Researcher: The most distinctive residue of this site is a phenylalanine on a strand of the target, Mycoplasma large ribosomal subunit protein bL27. We start from a helical minibinder.

Target: MFDLQFFASKKGVGSTKNGRDSRPKYRGAKLSDGQFTNAGQIIYRQKGNVIYPGKNVGQGNDFTLFALKSGWVRYEPFGKGKKRVLVLENR

Starting binder: QPLTDEEYEIFEEYMARGGQEYERQGLAELLDIELFVNFMIAYMRRELSEEDYEIFERAFRAAFQ

Modelled complex:
Amino acid sequence: MFDLQFFASKKGVGSTKNGRDSRPKYRGAKLSDGQFTNAGQIIYRQKGNVIYPGKNVGQGNDFTLFALKSGWVRYEPFGKGKKRVLVLENR
Amino acid sequence: QPLTDEEYEIFEEYMARGGQEYERQGLAELLDIELFVNFMIAYMRRELSEEDYEIFERAFRAAFQ
């Protein structure tokens, strides 16, 4: 009797849901390029300016990037090898 | 002051909820950061338990102050 639960236990044994041990410390993109966001949603977590805030994006003292209004997330080059994220009101 | 995983999940959830209400009230089109900050603080002070509000406020002020 072959059971999909057996495969689920392999993929479900803590590695993705046990992120406390192996998951990055919240760093990285919370919203991907082209993804819709509402005001208030967190876009990118970082410990320094890896990604810079662009149009309709706010940044806090801990460098976290937030949407200031609804729209679509866009990551783009910003000067000399830097990147920024902005929120476009239209696609 | 770094947030724990659980505190960050709480913060993210409330940021999304407050932002939806901020937009539902038509305020986001003003593009006024000070208004956004004041709205979020007032809304969350009213909507959250004191314990959850303390978590939210600490994270929110670190991000916006």
């Amino acid at each position: 009797m072959f059971d999909l639960q057996f495969f689920a236990s392999k993929k479900g044994v803590g590695s993705t849901k046990n992120g406390r041990d192996s998951r990055p410390k919240y760093r990285g993109a919370k919203l991907s390029d082209g993804q819709f966001t509402n005001a208030g949603q967190i876009i990118y977590r970082q410990k320094g300016n890896v990604i810079y805030p662009g149009k309709n994006v706010g940044q806090g003292n801990d460098f976290t990037l937030f949407a200031l209004k609804s729209g679509w997330v866009r990551y783009e080059p910003f000067g000399k090898g830097k990147k920024r994220v902005l929120v476009l009101e239209n696609r | 002051q770094p947030l724990t995983d659980e505190e960050y999940e709480i913060f993210e959830e409330y940021m999304a909820r407050g932002g939806q209400e901020y937009e539902r009230q038509g305020l986001a089109e003003l593009l006024d950061i000070e208004l956004f900050v004041n709205f979020m603080i007032a809304y969350m002070r009213r909507e959250l338990s004191e314990e959850d509000y303390e978590i939210f406020e600490r994270a929110f002020r670190a991000a916006f102050q």

Modeller: That phenylalanine is target F66. All structures and effects on binding here are computed, reflecting how a structure prediction model judges the interface, and none is measured. Changes are always in the binder, and the residues they contact are the target's.

Researcher: How does Y8→A + A62→S + Q65→Y fare? Y8, in the first helix, lies against target Y26 and hydrogen-bonds to R45. A62 grazes D62, and the backbone of Q65 bonds to N61.

Modeller: This mutant ranks lower, with no reliable pose. Alanine offers neither tyrosine's ring nor its hydroxyl, which may contribute.

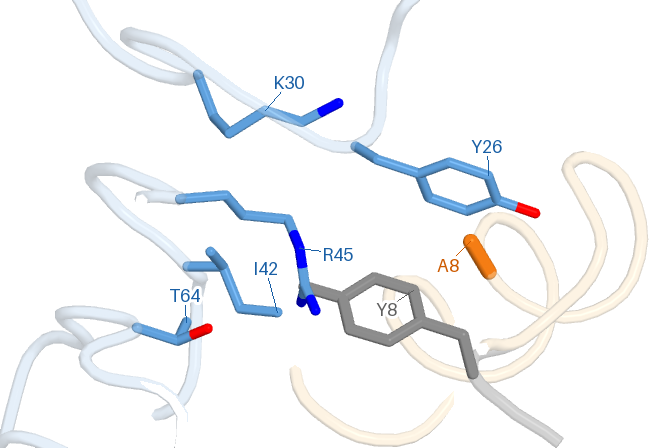
Y8→A near target Y26 and R45, with the old side chain gray, the new one orange and target residues blue. Only one of the repeated predictions is pictured each time, with dashes for its possible hydrogen bonds; only those that persist from model to model count as bonds in the text.

Researcher: And D5→L + E12→N + A28→G? D5 hydrogen-bonds to target Y26, E12 rests on I42, and loop residue A28 meets K69.

Modeller: It ranks far lower, and its placement is uncertain. Losing two acidic side chains may be costly against this basic target.

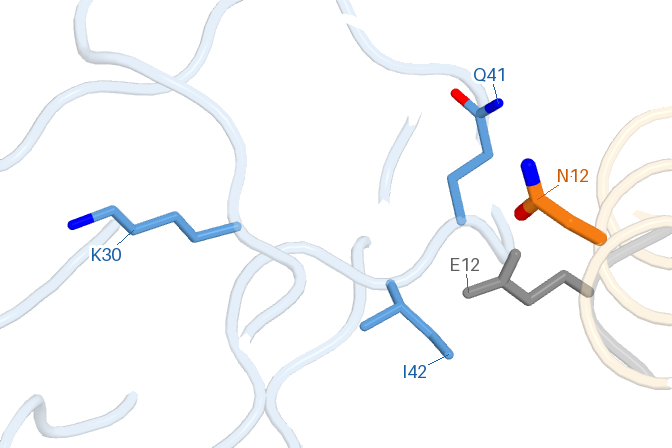
E12→N beside target K30, Q41 and I42.

Researcher: What about A62→L + F64→K in the third helix? A62 has only that light contact, while F64 sits on target F66.

Modeller: The ranking is essentially unchanged, so the parent sequence stays. The binder shifts: K64 only brushes target N61, but binder F60 now covers F66 and F36 reaches L68. These substitute hydrophobic contacts may compensate.

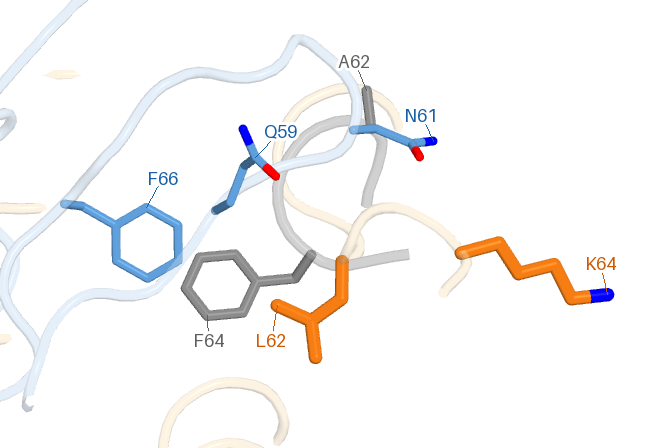
F64→K + A62→L near target Q59, N61 and F66, with the old binder laid onto the new pose.

Researcher: Consider Y8→F + Q20→M + A28→L + A63→I. Y8 bonds to target R45, Q20 skims N38 and A39, A28 meets K69, and A63 makes a backbone hydrogen bond with N61.

Modeller: A large drop in affinity is expected. Without a dependable pose, the cause is unresolved.

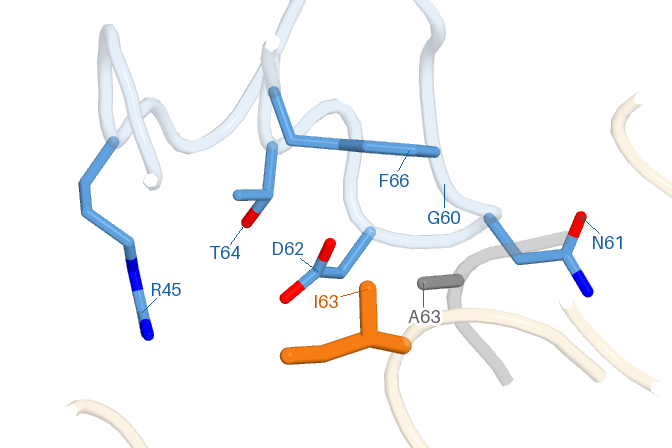
A63→I near target R45, N61, D62 and T64.

Researcher: What of D5→V + E23→Y + A62→R? Besides D5's bond to target Y26 and A62's light touch, E23 hydrogen-bonds to S70 and the backbones of A39 and S70.

Modeller: The mutant ranks much lower, with no clear placement. Tyrosine probably cannot reproduce the way a carboxylate accepts hydrogen bonds from that loop, though the other changes could also matter.

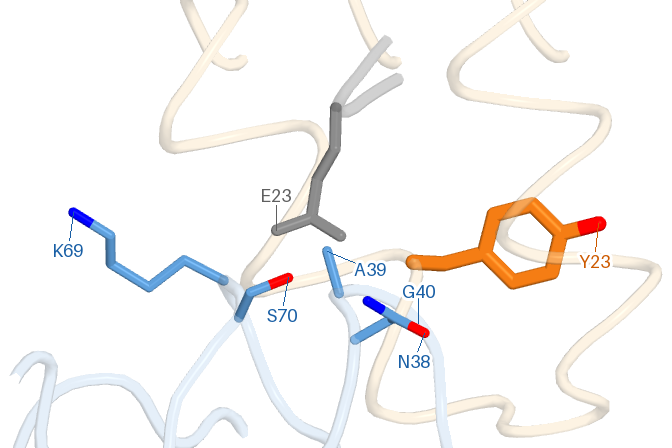
E23→Y near target A39, K69 and S70, with the mutant laid onto the earlier pose.

Researcher: How about A16→V + I33→V + A63→I? A16 grazes target A39, G40 and Q41. I33, in the second helix, contacts L68, and A63 bonds to the N61 backbone.

Modeller: This ranks higher and becomes the parent sequence. V16 settles against target N38 and Q41, and V33 reaches F66 as well as L68. I63 contacts R45, D62 and T64 and adds a backbone bond with D62. Branched hydrophobic side chains plausibly fill space that alanine leaves empty, although the credit is shared.

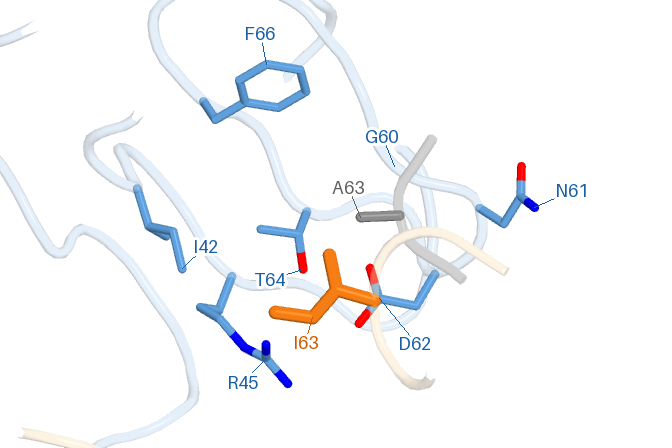
A63→I among target R45, N61, D62 and T64.

Researcher: What happens with P2→Q + G19→W + V33→Q? P2 has no lasting contact, G19 is just beside target A39 and G40, and V33 covers F66 and L68.

Modeller: It is expected to reduce affinity sharply, and no trustworthy pose emerges. Tryptophan may crowd the target loop, and polar glutamine may suit the hydrophobic patch poorly.

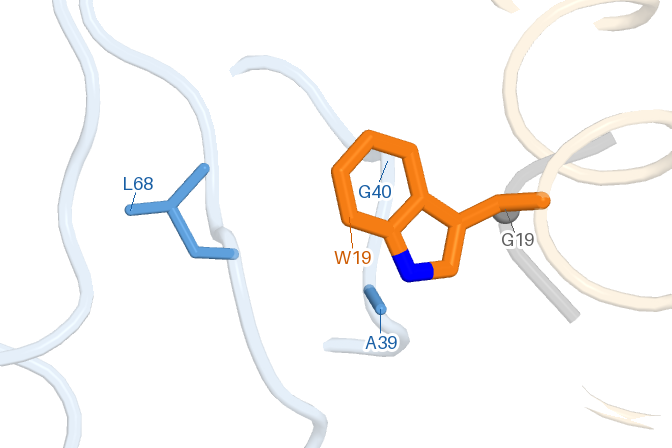
G19→W near target A39, G40 and L68.

Researcher: Take Y8→R + L30→Q + L31→D + I41→P. Y8 contacts target Y26 and R45, and loop residue L31 lies against N56, L68 and K69. L30 and I41 have no regular partner.

Modeller: These changes are expected to enhance affinity, and all enter the parent sequence. R8 still lies along target Y26, though near the like charge of R45. D31 hydrogen-bonds to the N56 backbone, while Q30 and P41 stay off the target. That new bond may help secure the loop, but its effect is not isolated.

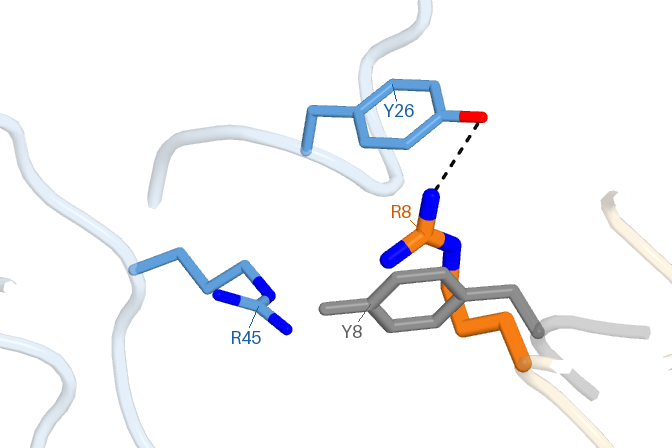
Y8→R beside target Y26 and R45.

Researcher: And D31→H + I63→Y + Q65→H? D31 bonds to the backbone of target N56, I63 contacts D62 and T64, and Q65's backbone bonds to N61.

Modeller: That mutant ranks far lower. H31 bonds to target N56, Y63 gains a hydrogen bond to R45, and H65 keeps the backbone bond. Binder V33 loses target F66, however, so the new contacts may come at the expense of hydrophobic fit.

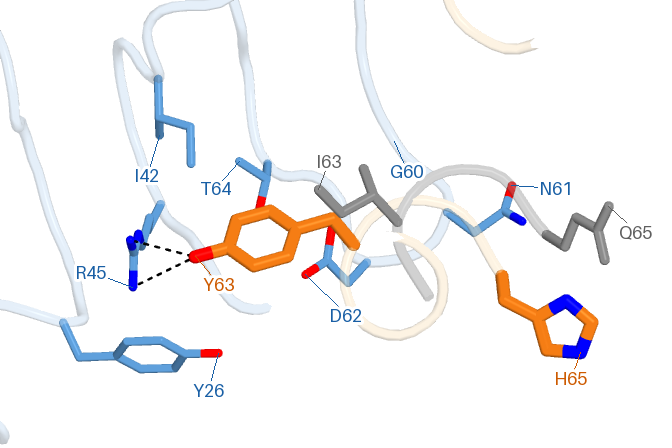
I63→Y + Q65→H near target I42, R45, N61 and T64.

Researcher: What about Y14→H + Q20→R + V33→P + I63→A? Y14 has no steady partner, Q20 skims target N38 and A39, V33 covers G58 and F66, and I63 meets D62 and T64.

Modeller: Reduced affinity is expected. P33 trades target F66 for L68, and A63 keeps only the N61 backbone bond. H14 and R20 offer little contact. Thinner packing is a likely cause.

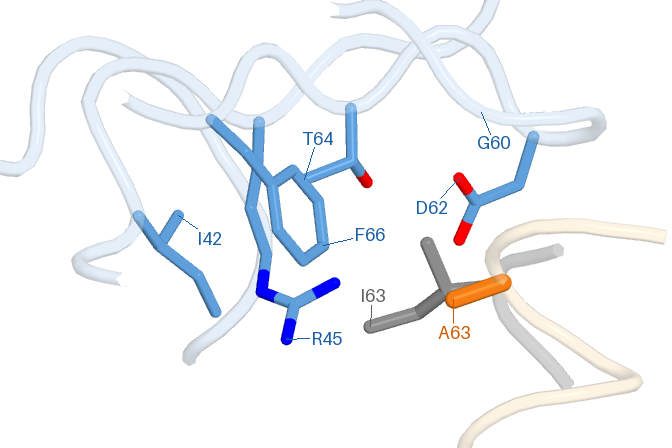
I63→A near target D62, T64 and F66.

Researcher: How does L3→P + M15→I do? L3 brushes target Y26, and M15, in the first helix, rests on G40.

Modeller: It ranks much lower. P3 leaves the target, I15 still meets G40, and binder E12 loses a salt bridge with target K30. Isoleucine branches near the backbone and may fit less easily than flexible methionine.

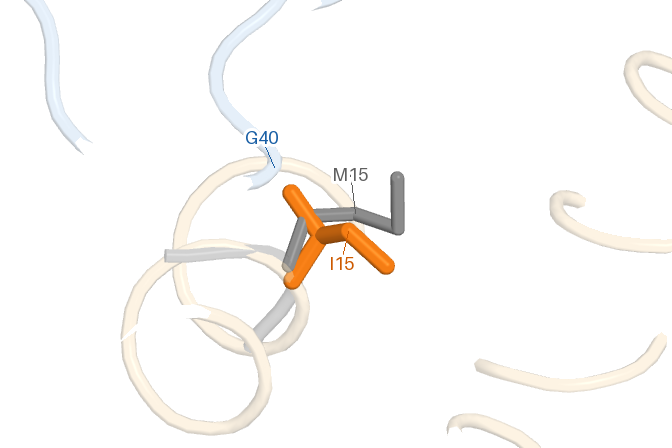
M15→I beside target G40.

Researcher: Consider R17→E + D31→L + A42→E + I63→A. R17 and A42 make no consistent contact, D31 bonds to target N56, and I63 meets D62 and T64.

Modeller: Affinity is expected to fall steeply. The binder shifts, L31 lies against target K69, and E17 grazes K10. Giving up both the N56 bond and isoleucine's packing may loosen its position.

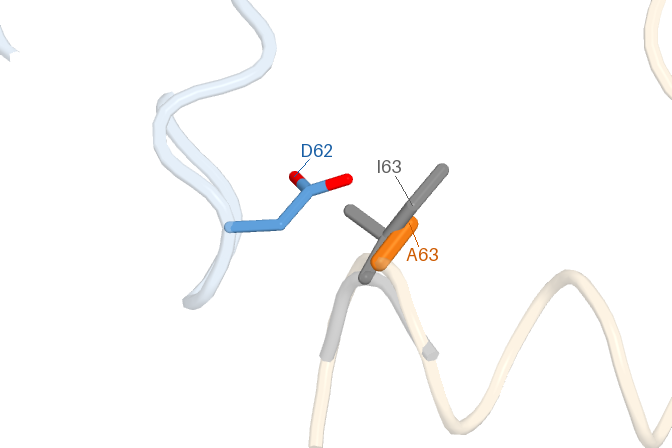
I63→A near target D62, with the old binder laid onto the new pose.

Researcher: What of E12→K + E23→W + D31→K + F64→R? E12 pairs with target K30, E23 bonds to S70, D31 bonds to N56, and F64 covers G60 and F66.

Modeller: The mutant ranks far lower and has no convincing pose. Removing acids while adding positive charges probably brings repulsion from the basic target.

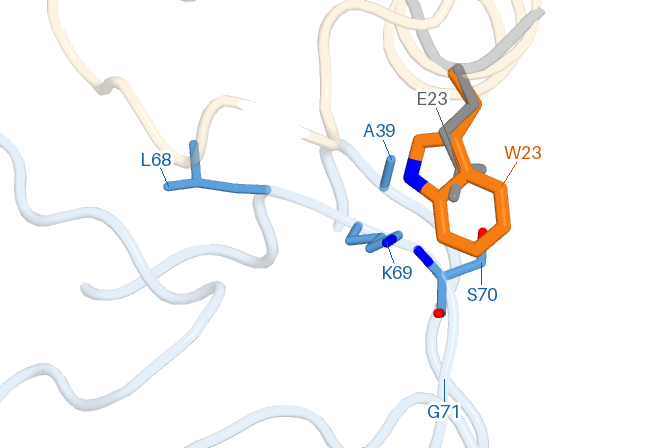
E23→W near target A39, K69 and S70, with the mutant laid onto the earlier pose.

Researcher: And M15→I + Q65→L? M15 rests on target G40, and Q65, at the binder's end, bonds to N61 through its backbone.

Modeller: This is expected to reduce affinity greatly. Both contacts survive, but binder I63 loses its backbone bonds, and E12 again loses target K30. Both mutants carrying I15 fall far, which casts suspicion on it, though it never appears alone.

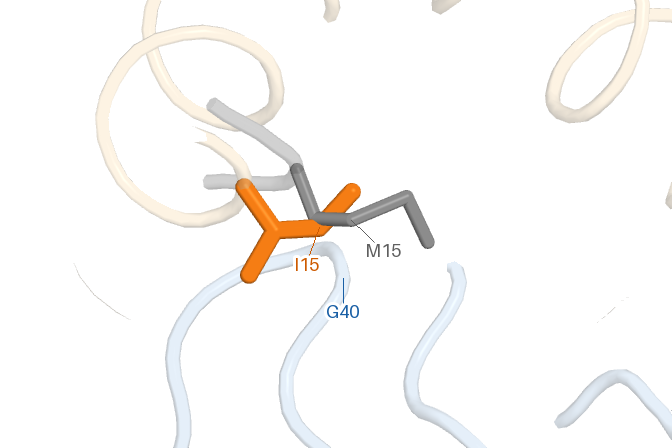
M15→I next to target G40.

Researcher: What about V16→A + I63→A? V16 lies against target N38 and Q41, and I63 against D62 and T64.

Modeller: Restoring the alanines ranks lower. A16 only grazes the target, A63 retains just the N61 backbone bond, and binder V33 loses target F66. This supports the larger side chains as a pair.

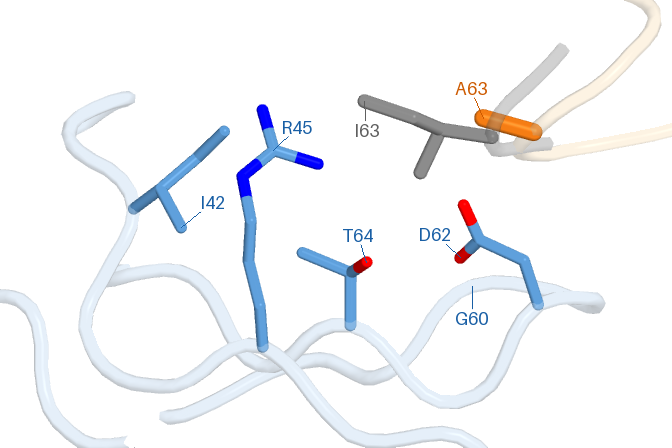
I63→A near target G60, D62 and T64.

Researcher: And Q30→L + I63→A? Q30 has no stable contact, while I63 has the same partners as before.

Modeller: Again, lower affinity is expected. L30 stays off the target, while A63 loses the packing on D62 and T64 and the D62 backbone bond. That makes position 63 the likelier cause.

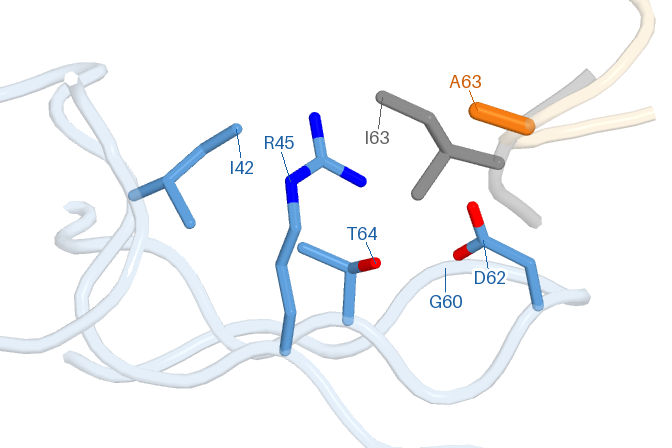
I63→A beside target R45, D62 and T64.

Researcher: How does I10→L + A59→G fare? Neither residue, in the first and third helices respectively, keeps contact with the target.

Modeller: It ranks higher and becomes the parent sequence. Neither new residue engages the target, and binder M15 loses its contact with G40. The contacts do not explain this gain.

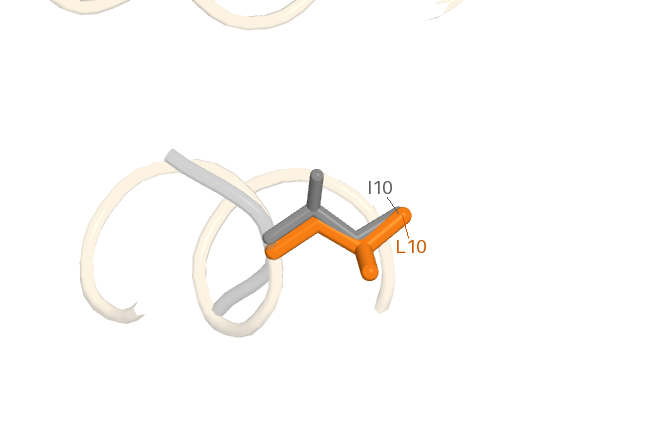
I10→L, with no target residue close enough to be drawn.

Researcher: What about E29→D + D31→F + F64→Y? E29 forms a salt bridge with target K69, D31 bonds to the N56 backbone, and F64 covers G60 and F66.

Modeller: The mutant ranks far lower. D29 and Y64 preserve their contacts, but F31 leans on target N56 without a hydrogen bond, and binder D5 loses its bond to Y26. Every replacement of D31 accompanies a large drop, suggesting that aspartate matters, though other changes are always present.

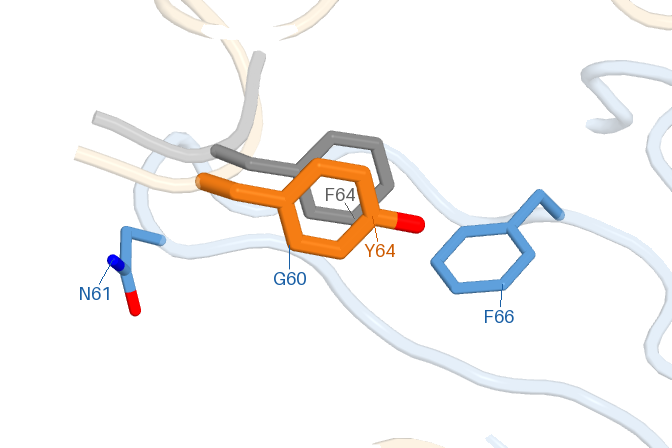
F64→Y near target G60, N61 and F66.

Researcher: Which design is best overall?

Modeller: The one carrying Y8→R + I10→L + A16→V + L30→Q + L31→D + I33→V + I41→P + A59→G + A63→I. It ranks far higher than the start, with a confidently predicted interface.

Final binder: QPLTDEERELFEEYMVRGGQEYERQGLAEQDDVELFVNFMPAYMRRELSEEDYEIFERGFRAIFQ

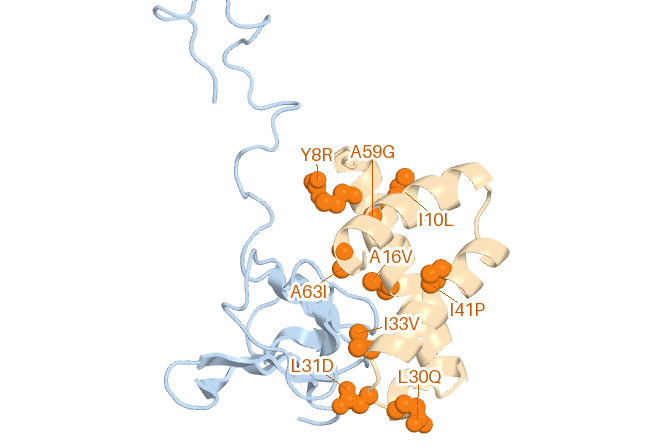
The final complex, with the target pale blue, the binder pale orange and side chains that differ from the start as orange spheres.

Researcher: So what does this target want from a binder?

Modeller: The predictions favor hydrophobic cover for target F66 and its neighbours, supplied by binder V33, F36 and F64, although a shifted pose tolerates losing F64. They favor branched side chains at binder 16, against target N38 and Q41, and at 63, against D62 and T64, where backbone hydrogen bonds also form.

Around these, they favor acidic binder residues: D5 at target K25 and Y26, E12 near I42 and K30, E23 at S70, E29 at K69, and D31 at the N56 backbone. Binder R8 can lie along target Y26.

With the caution that changes always come in groups, the predictions argue against stripping or reversing those negative charges, placing bulky rings at binder 19 or 23, putting isoleucine at 15, and returning 16 and 63 to alanine.